# Editing a nanobody against a SirA-like protein

The target is a small, putative SirA-like protein from Pseudomonadota; the sequence shown may be just one domain of it. The site of interest centers on a β-strand, with nearby loops and a helix around it.

Target: MTVDQNQKIDAEVNACGLHCPLPVLRLKKALSSLQSGQIVKVRVTDPQSVRDFAAFAKQAGHQMIEVRAQDGEWSVLIQKS

Starting nanobody (VHH): QVQLQESGGGLEQPGGSLRLSCATSGVDFELARMGWYRQAPGKQRELVATFSRGGRTDYADFVEGRFTISRDNAKNTVYLQMNGLRPEDTAVYYCHALFRDPDSGVKMHYWGQGTQVTVSS

Modelled complex:
């Protein structure tokens, strides 16, 4: 039996308490520092940000690979294309 | 909107029993892997039991046959029957749902708020 499988996280962004467009801007800034295939973890408390991340990743060609939700907080993993 | 709410925790003596419930909304049991996890203070959250989409149940080794996961599809509820409780079972127990979002294919993890189980020494 497995506990939550770990992903190698190359960057982490805390965007809790922020609203559009700030969480996406912080995500973009973090991604600019990463190489192709690297993964950023973004934490938010605004559920609209999760939808914004999905749209951004789709448009930019990145892959949103995982979303975790608990207690009004979302953690989103995005892999840079 | 997905919600998971655990209940049924409490204080018990060694050898006692508890039945945990996880009431769900927004979860399609035909598509989700349901599970129970626990976390003791200062420890990592660890898997206790899972109920897979195909009905297969799996348990962590430390369960040693003492716990049983089940579900009632009509009530959208998952259960954990806990027998033979030991002090080391003291932890917060979390309900977990794992499924792929049908539109995006993204792996979605939803957690409940947890229910405390305390077994006195």
């Amino acid at each position: 039996m497995t506990v939550d499988q770990n992903q190698k996280i190359d960057a982490e962004v805390n965007a809790c308490g922020l609203h559009c467009p700030l969480p996406v801007l912080r995500l973009k800034k973090a991604l600019s520092s990463l190489q192709s295939g690297q993964i950023v973890k973004v934490r938010v408390t605004d559920p609209q940000s999760v939808r914004d991340f999905a749209a951004f990743a789709k448009q930019a060609g990145h892959q949103m690979i995982e979303v975790r939700a608990q207690d009004g907080e979302w953690s989103v993993l995005i892999q840079k294309s | 909107q997905v919600q998971l709410q655990e209940s049924g925790g409490g204080l018990e003596q060694p050898g006692g029993s508890l039945r945990l419930s996880c009431a769900t909304s927004g979860v399609d049991f035909e598509l989700a892997r349901m599970g129970w996890y626990r976390q003791a203070p200062g420890k990592q959250r660890e898997l206790v039991a899972t109920f897979s989409r195909g009905g297969r149940t799996d348990y962590a080794d430390f369960v040693e046959g003492r716990f049983t996961i089940s579900r009632d599809n009509a009530k959208n509820t998952v259960y954990l029957q806990m027998n033979g409780l030991r002090p080391e079972d003291t932890a917060v127990y979390y309900c977990h749902a794992l499924f792929r979002d049908p539109d995006s294919g993204v792996k979605m993890h939803y957690w409940g708020q947890g229910t405390q189980v305390t077994v006195s020494s």

Residues are numbered sequentially along each chain, not by an antibody scheme. Every structure and binding effect here is a computed estimate, and none is a measurement. Each variant is compared with the reference, the best design so far. The first reference is the starting nanobody, which has no reliably modelled position on the target.

## Variant 1: Y110W

Q: What does Y110W, a larger aromatic ring in the binder's CDR3, do?

A: The calculation disfavors it. Neither design settles into a dependable pose, so contacts cannot explain the difference. Y110 stays.

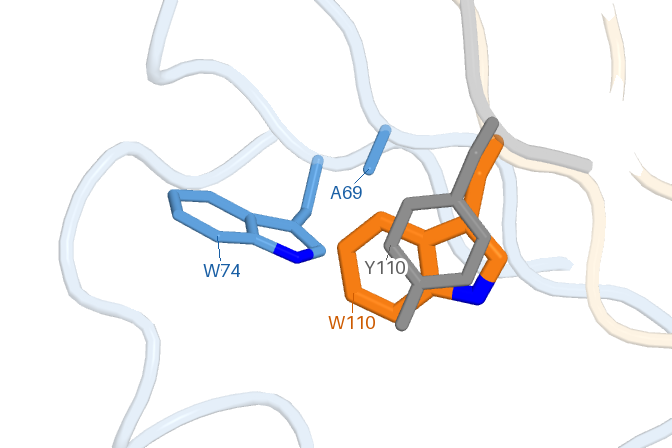
Y110W is shown with target A69 and W74, with the old side chain gray, the new one orange and target residues blue. Only one of the repeated predictions is pictured each time, with dashes for its possible hydrogen bonds; the text counts only contacts that most of the models share.

## Variant 2: Y110R

Q: How does Y110R, which puts a positive charge at the same position, fare?

A: It is also disfavored by the calculation. The binder's placement remains uncertain, so the loss cannot be traced to a particular interaction. The starting design is still the reference.

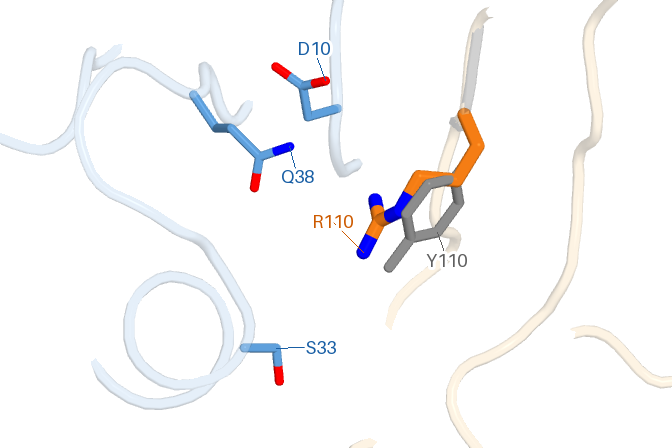
Y110R is shown with target D10, S33 and Q38, with the old binder laid onto the new pose.

## Variant 3: L98F

Q: What follows from L98F, an aliphatic-to-aromatic edit early in CDR3?

A: It is strongly favored by the calculation and becomes the reference. The binder now has a defined pose, with CDR3 lying along the target's strand. Yet F98 makes no consistent contact with the target. Its effect may be indirect, perhaps supporting a loop shape that can pair with the strand.

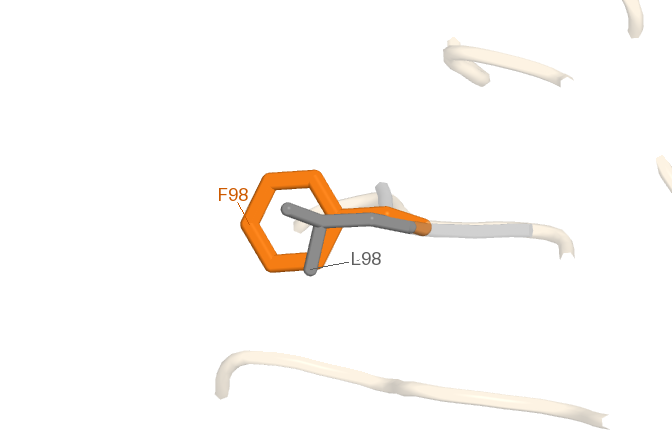
L98F is shown alone, as no target residue is close enough to draw.

## Variant 4: Y110A

Q: With F98 in place, what happens when Y110A trims the tyrosine to a methyl group?

A: The edit is predicted to destabilize the complex greatly. In the reference, Y110 rests against target A69; with alanine, the pose becomes uncertain. The ring probably supplies packing surface that a methyl cannot, and it is retained.

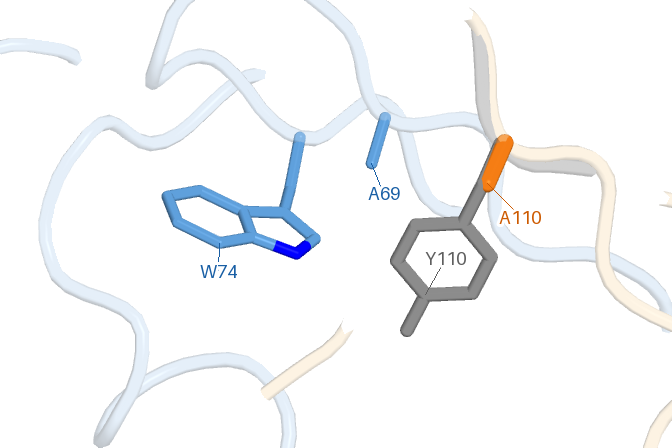
Y110A is shown with target A69 and W74, with the variant laid onto the earlier design's pose.

## Variant 5: Y110K

Q: What about Y110K, which offers a long side chain with a charged tip?

A: The calculation strongly disfavors it. The pose in which Y110 meets target A69 is no longer reliably found. A flexible lysine seems a poor substitute for a flat ring against a small nonpolar residue. The reference is unchanged.

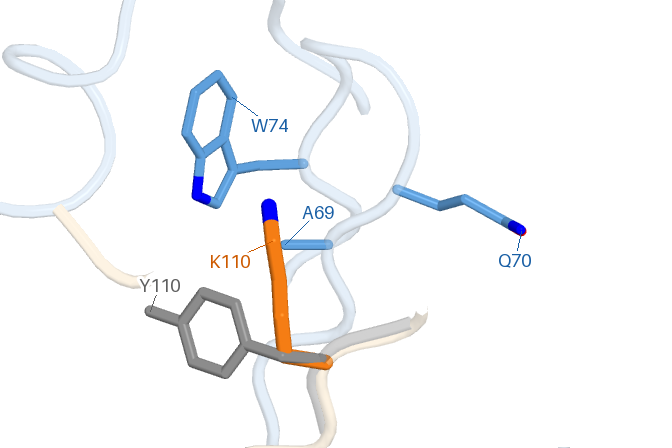
Y110K is shown with target A69, Q70 and W74, with the variant laid onto the earlier design's pose.

## Variant 6: H109V

Q: How does H109V, a small branched side chain in CDR3, compare?

A: A large destabilization is predicted. H109 packs against target V3, E66 and R68, while its backbone hydrogen-bonds to the backbone of V67 and A69. Valine keeps all of this except the V3 contact. Elsewhere, binder R33 loses target M1 and binder Y37 loses target V3. Histidine, which stays, may help seat the target's N-terminal segment.

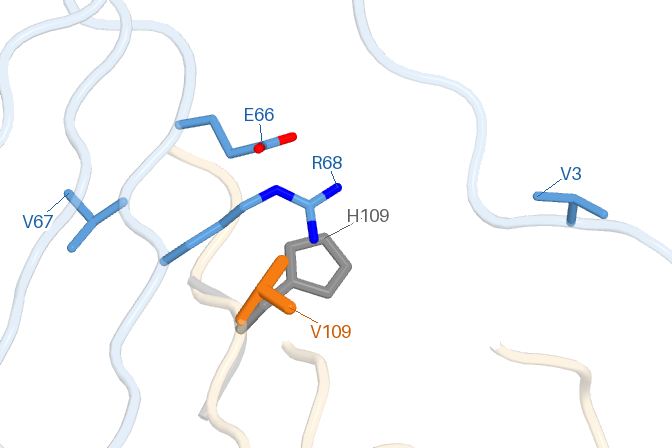
H109V is shown with target V3, E66, V67 and R68.

## Variant 7: H96S

Q: What is the effect of H96S, at the base of CDR3?

A: It is strongly disfavored by the calculation. H96 lies against target V3, whereas the short serine has no lasting target contact. Binder R45 picks up a contact with V3, but this apparently does not replace the ring's packing. H96 is kept.

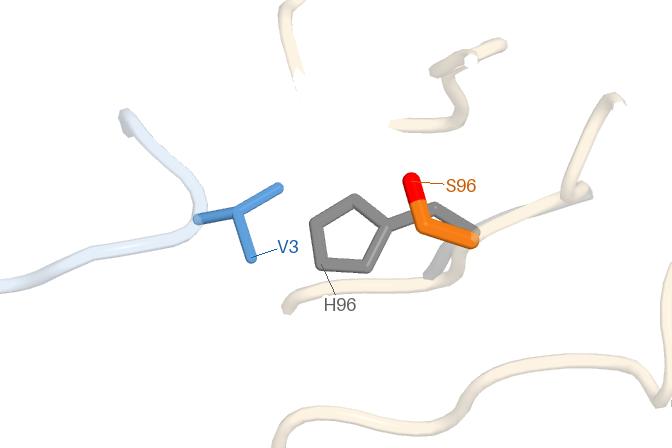
H96S is shown with target V3.

## Variant 8: R56D

Q: Does R56D, a charge reversal in CDR2, matter?

A: The calculation is essentially indifferent to it. Neither side chain touches the target steadily, which probably explains the tolerance. Binder R33 loses its contact with target M1, suggesting that this contact matters little. The edit is not carried forward.

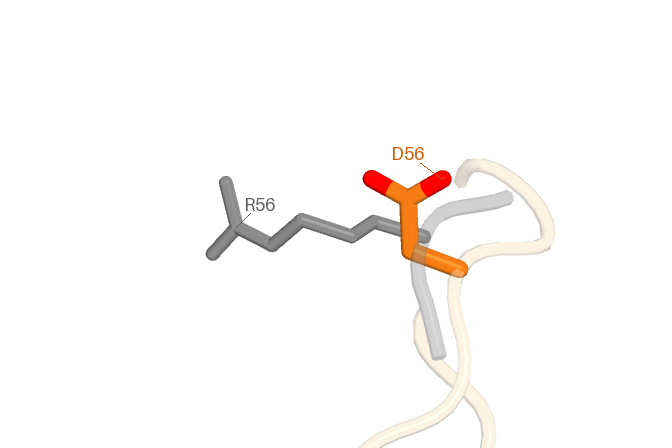
R56D is shown alone, with no target residue near enough to draw.

## Variant 9: M108V

Q: What does M108V, a shorter hydrophobic side chain in CDR3, do?

A: It is predicted to destabilize the complex. M108 packs against target V67, which the new valine only grazes. Being nonpolar seems insufficient here without the reach to meet V67. The reference keeps methionine.

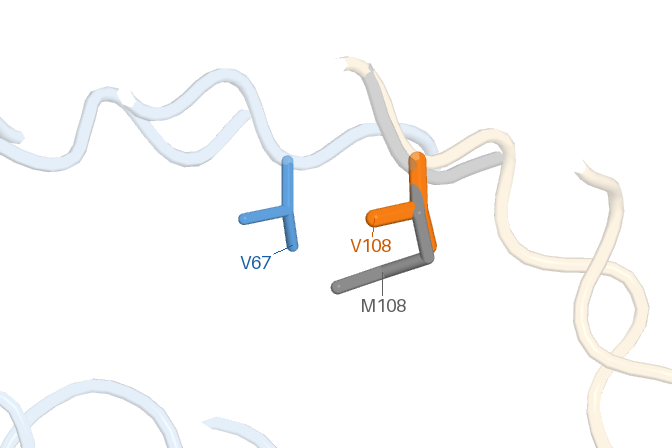
M108V is shown with target V67.

## Variant 10: Y110D

Q: How does a negative charge fare in Y110D?

A: The calculation disfavors it heavily. Aspartate hardly reaches target A69, where tyrosine packs. Binder R33 also loses target M1, and binder H96 loses target V3. A short carboxylate offers little to a nonpolar neighbor, and the effect seems to spread across the interface. Y110 remains.

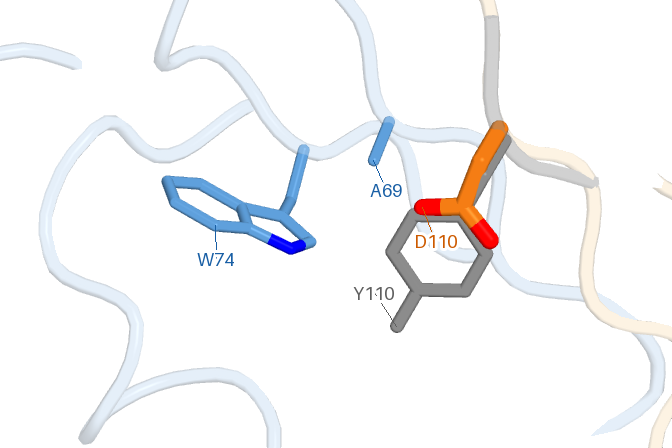
Y110D is shown with target A69 and W74.

## Variant 11: V106W

Q: What happens when V106W brings a bulky indole into CDR3?

A: The complex is predicted to be far less stable. V106 sits against target M64 and E66, but with tryptophan no trustworthy pose emerges. The space may be too tight for so large a group. The edit is dropped.

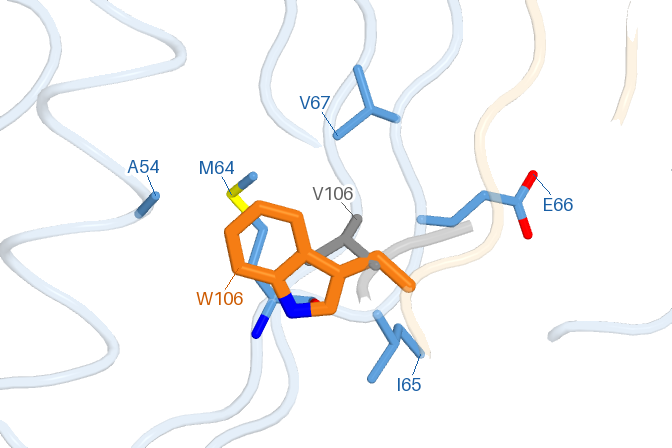
V106W is shown with target A54, M64, I65, E66 and V67.

## Variant 12: V106F

Q: And V106F, with a somewhat smaller ring?

A: This too is strongly disfavored by the calculation. Valine's fit against target M64 and E66 again gives way to an uncertain pose. Both aromatic edits are consistent with limited room, or with a need for valine's strand-favoring β-branch. V106 stays.

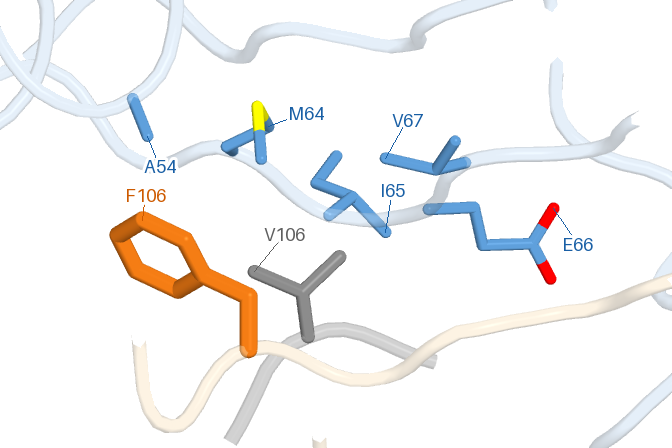
V106F is shown with target A54, M64, I65, E66 and V67.

## Variant 13: K107R

Q: What comes of K107R, which exchanges one positive CDR3 side chain for another?

A: It is predicted to stabilize the complex and joins F98 in the reference. Like lysine, arginine packs against target E66 and makes backbone-to-backbone hydrogen bonds with I65 and V67. It also adds a salt bridge to E66. The broad guanidinium group pairs well with a carboxylate, which plausibly explains the gain.

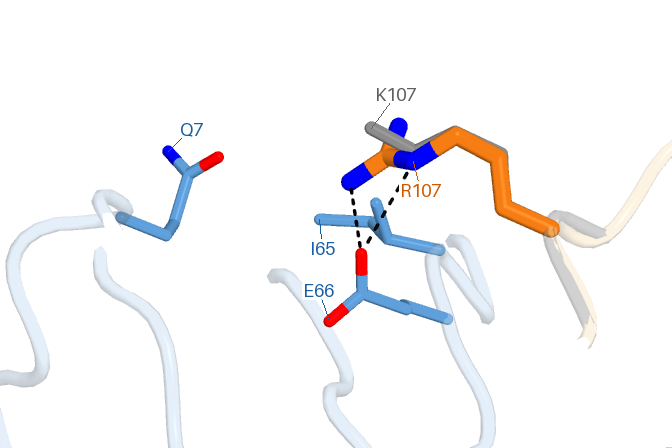
K107R is shown with target Q7, I65 and E66.

## Variant 14: H109W

Q: How does H109W, which enlarges the ring, turn out?

A: The calculation strongly disfavors it. Tryptophan preserves histidine's packing on target E66 and R68 and its backbone bonds to V67 and A69, and even adds a hydrogen bond to E66. However, the backbone of binder G112 loses its hydrogen bond to target Q70. The bulkier ring may shift the neighboring chain, so a new bond need not mean a better design. H109 is retained.

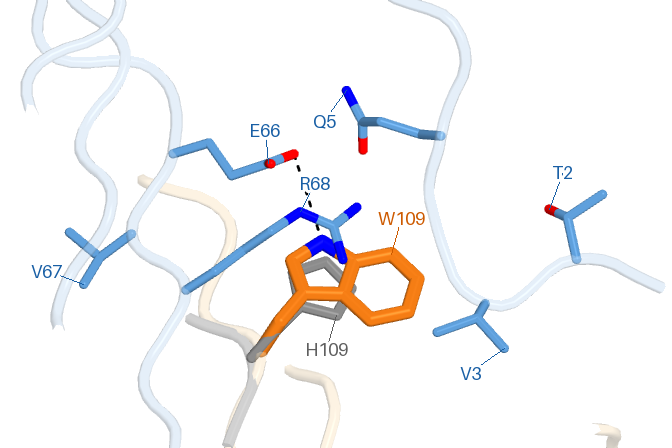
H109W is shown with target T2, V3, Q5, E66, V67 and R68.

## Variant 15: R107F

Q: What does R107F, replacing a charge with an aromatic ring, do?

A: It is predicted to destabilize the complex severely. R107 packs and forms a salt bridge with target E66 while pairing with the backbone of I65 and V67; with phenylalanine, the pose is unresolved. An acidic neighbor probably calls for a positive partner, so R107 stays.

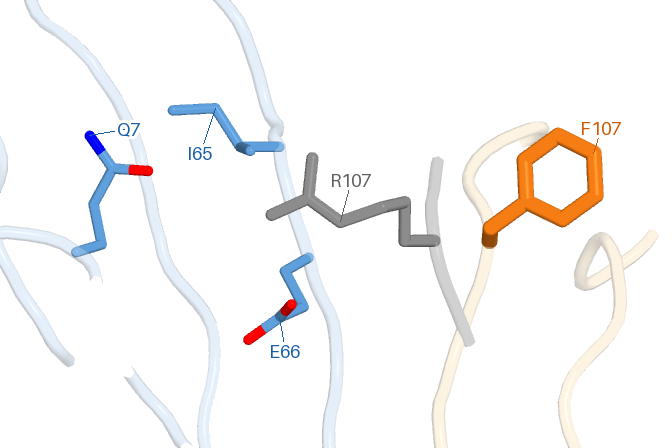
R107F is shown with target Q7, I65 and E66, with the variant laid onto the earlier design's pose.

## Variant 16: Y110W

Q: How does Y110W fare now that the reference carries F98 and R107?

A: It is heavily disfavored by the calculation. Tryptophan packs against target A69 as tyrosine does, and binder H109 gains a hydrogen bond to target E66. These contacts do not explain the loss. Tyrosine's particular shape or hydroxyl may matter, and it is kept.

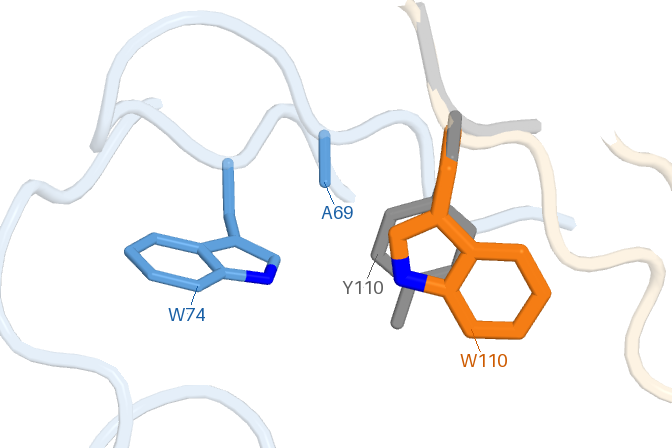
Y110W is shown with target A69 and W74.

## Variant 17: M108F

Q: What is the result of M108F, which trades a flexible chain for a rigid ring?

A: The calculation favors it, and it becomes the reference. F108 packs against target V67, as methionine does. The backbone of binder S104 gains a hydrogen bond to target Q63, while binder R107 loses its packing on E66 but keeps the salt bridge. Together with the M108V result, this suggests that V67 suits a large hydrophobic partner.

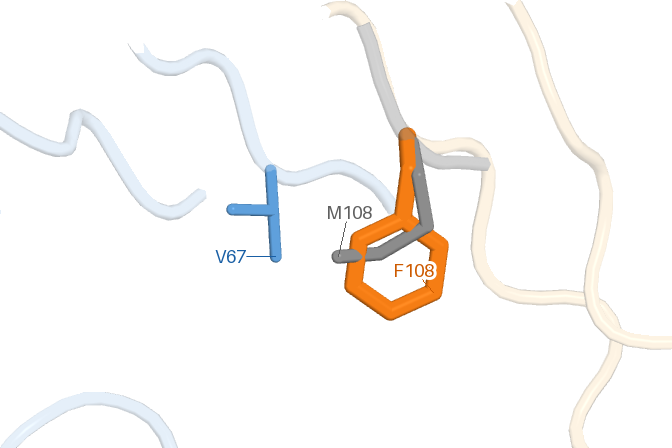
M108F is shown with target V67.

## The resulting design

The best design carries L98F, K107R and M108F. The calculation favors it far above the start, and its interface is predicted with confidence.

Final sequence: QVQLQESGGGLEQPGGSLRLSCATSGVDFELARMGWYRQAPGKQRELVATFSRGGRTDYADFVEGRFTISRDNAKNTVYLQMNGLRPEDTAVYYCHAFFRDPDSGVRFHYWGQGTQVTVSS

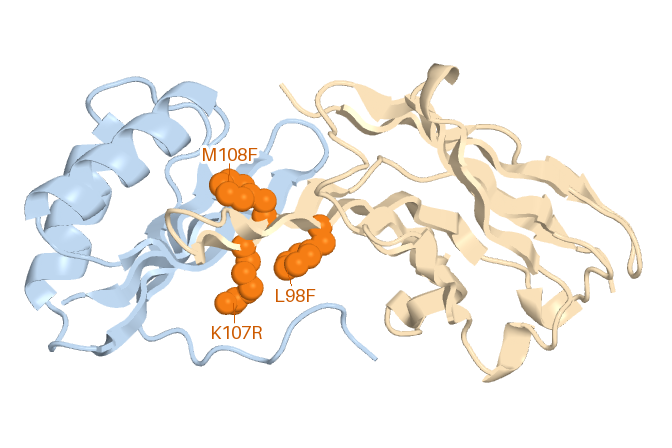
The whole final complex is shown with the target pale blue, the binder pale orange and the side chains that differ from the start as orange spheres.

## What this target wants from a binder

The predictions favor a binder that pairs with the target's strand. The backbones of binder R107, H109 and W111 hydrogen-bond to the target backbone across I65, V67 and A69. At either end, the backbones of binder S104 and G112 bond to target Q63 and Q70, and binder Q113 rests on target D71.

Along this stretch, the calculation prefers compact valine at binder position 106, against target M64 and E66, and arginine at 107, opposite E66. It favors a large hydrophobic group at 108, against V67, histidine at 109, against E66 and R68, and tyrosine at 110, against A69. Target V3 is enclosed by binder Y37, H96, H109 and W111, though Y37 and W111 are untested by edits. Phenylalanine at binder position 98 is strongly favored despite having no steady target contact.

The predictions argue against aromatic residues at 106, phenylalanine at 107, and shrinking 96 or 108. At 109, both valine and tryptophan are disfavored, as is every replacement tried for Y110, whether small, charged or larger. Reversing the charge at 56, which makes no steady target contact, brings no predicted benefit.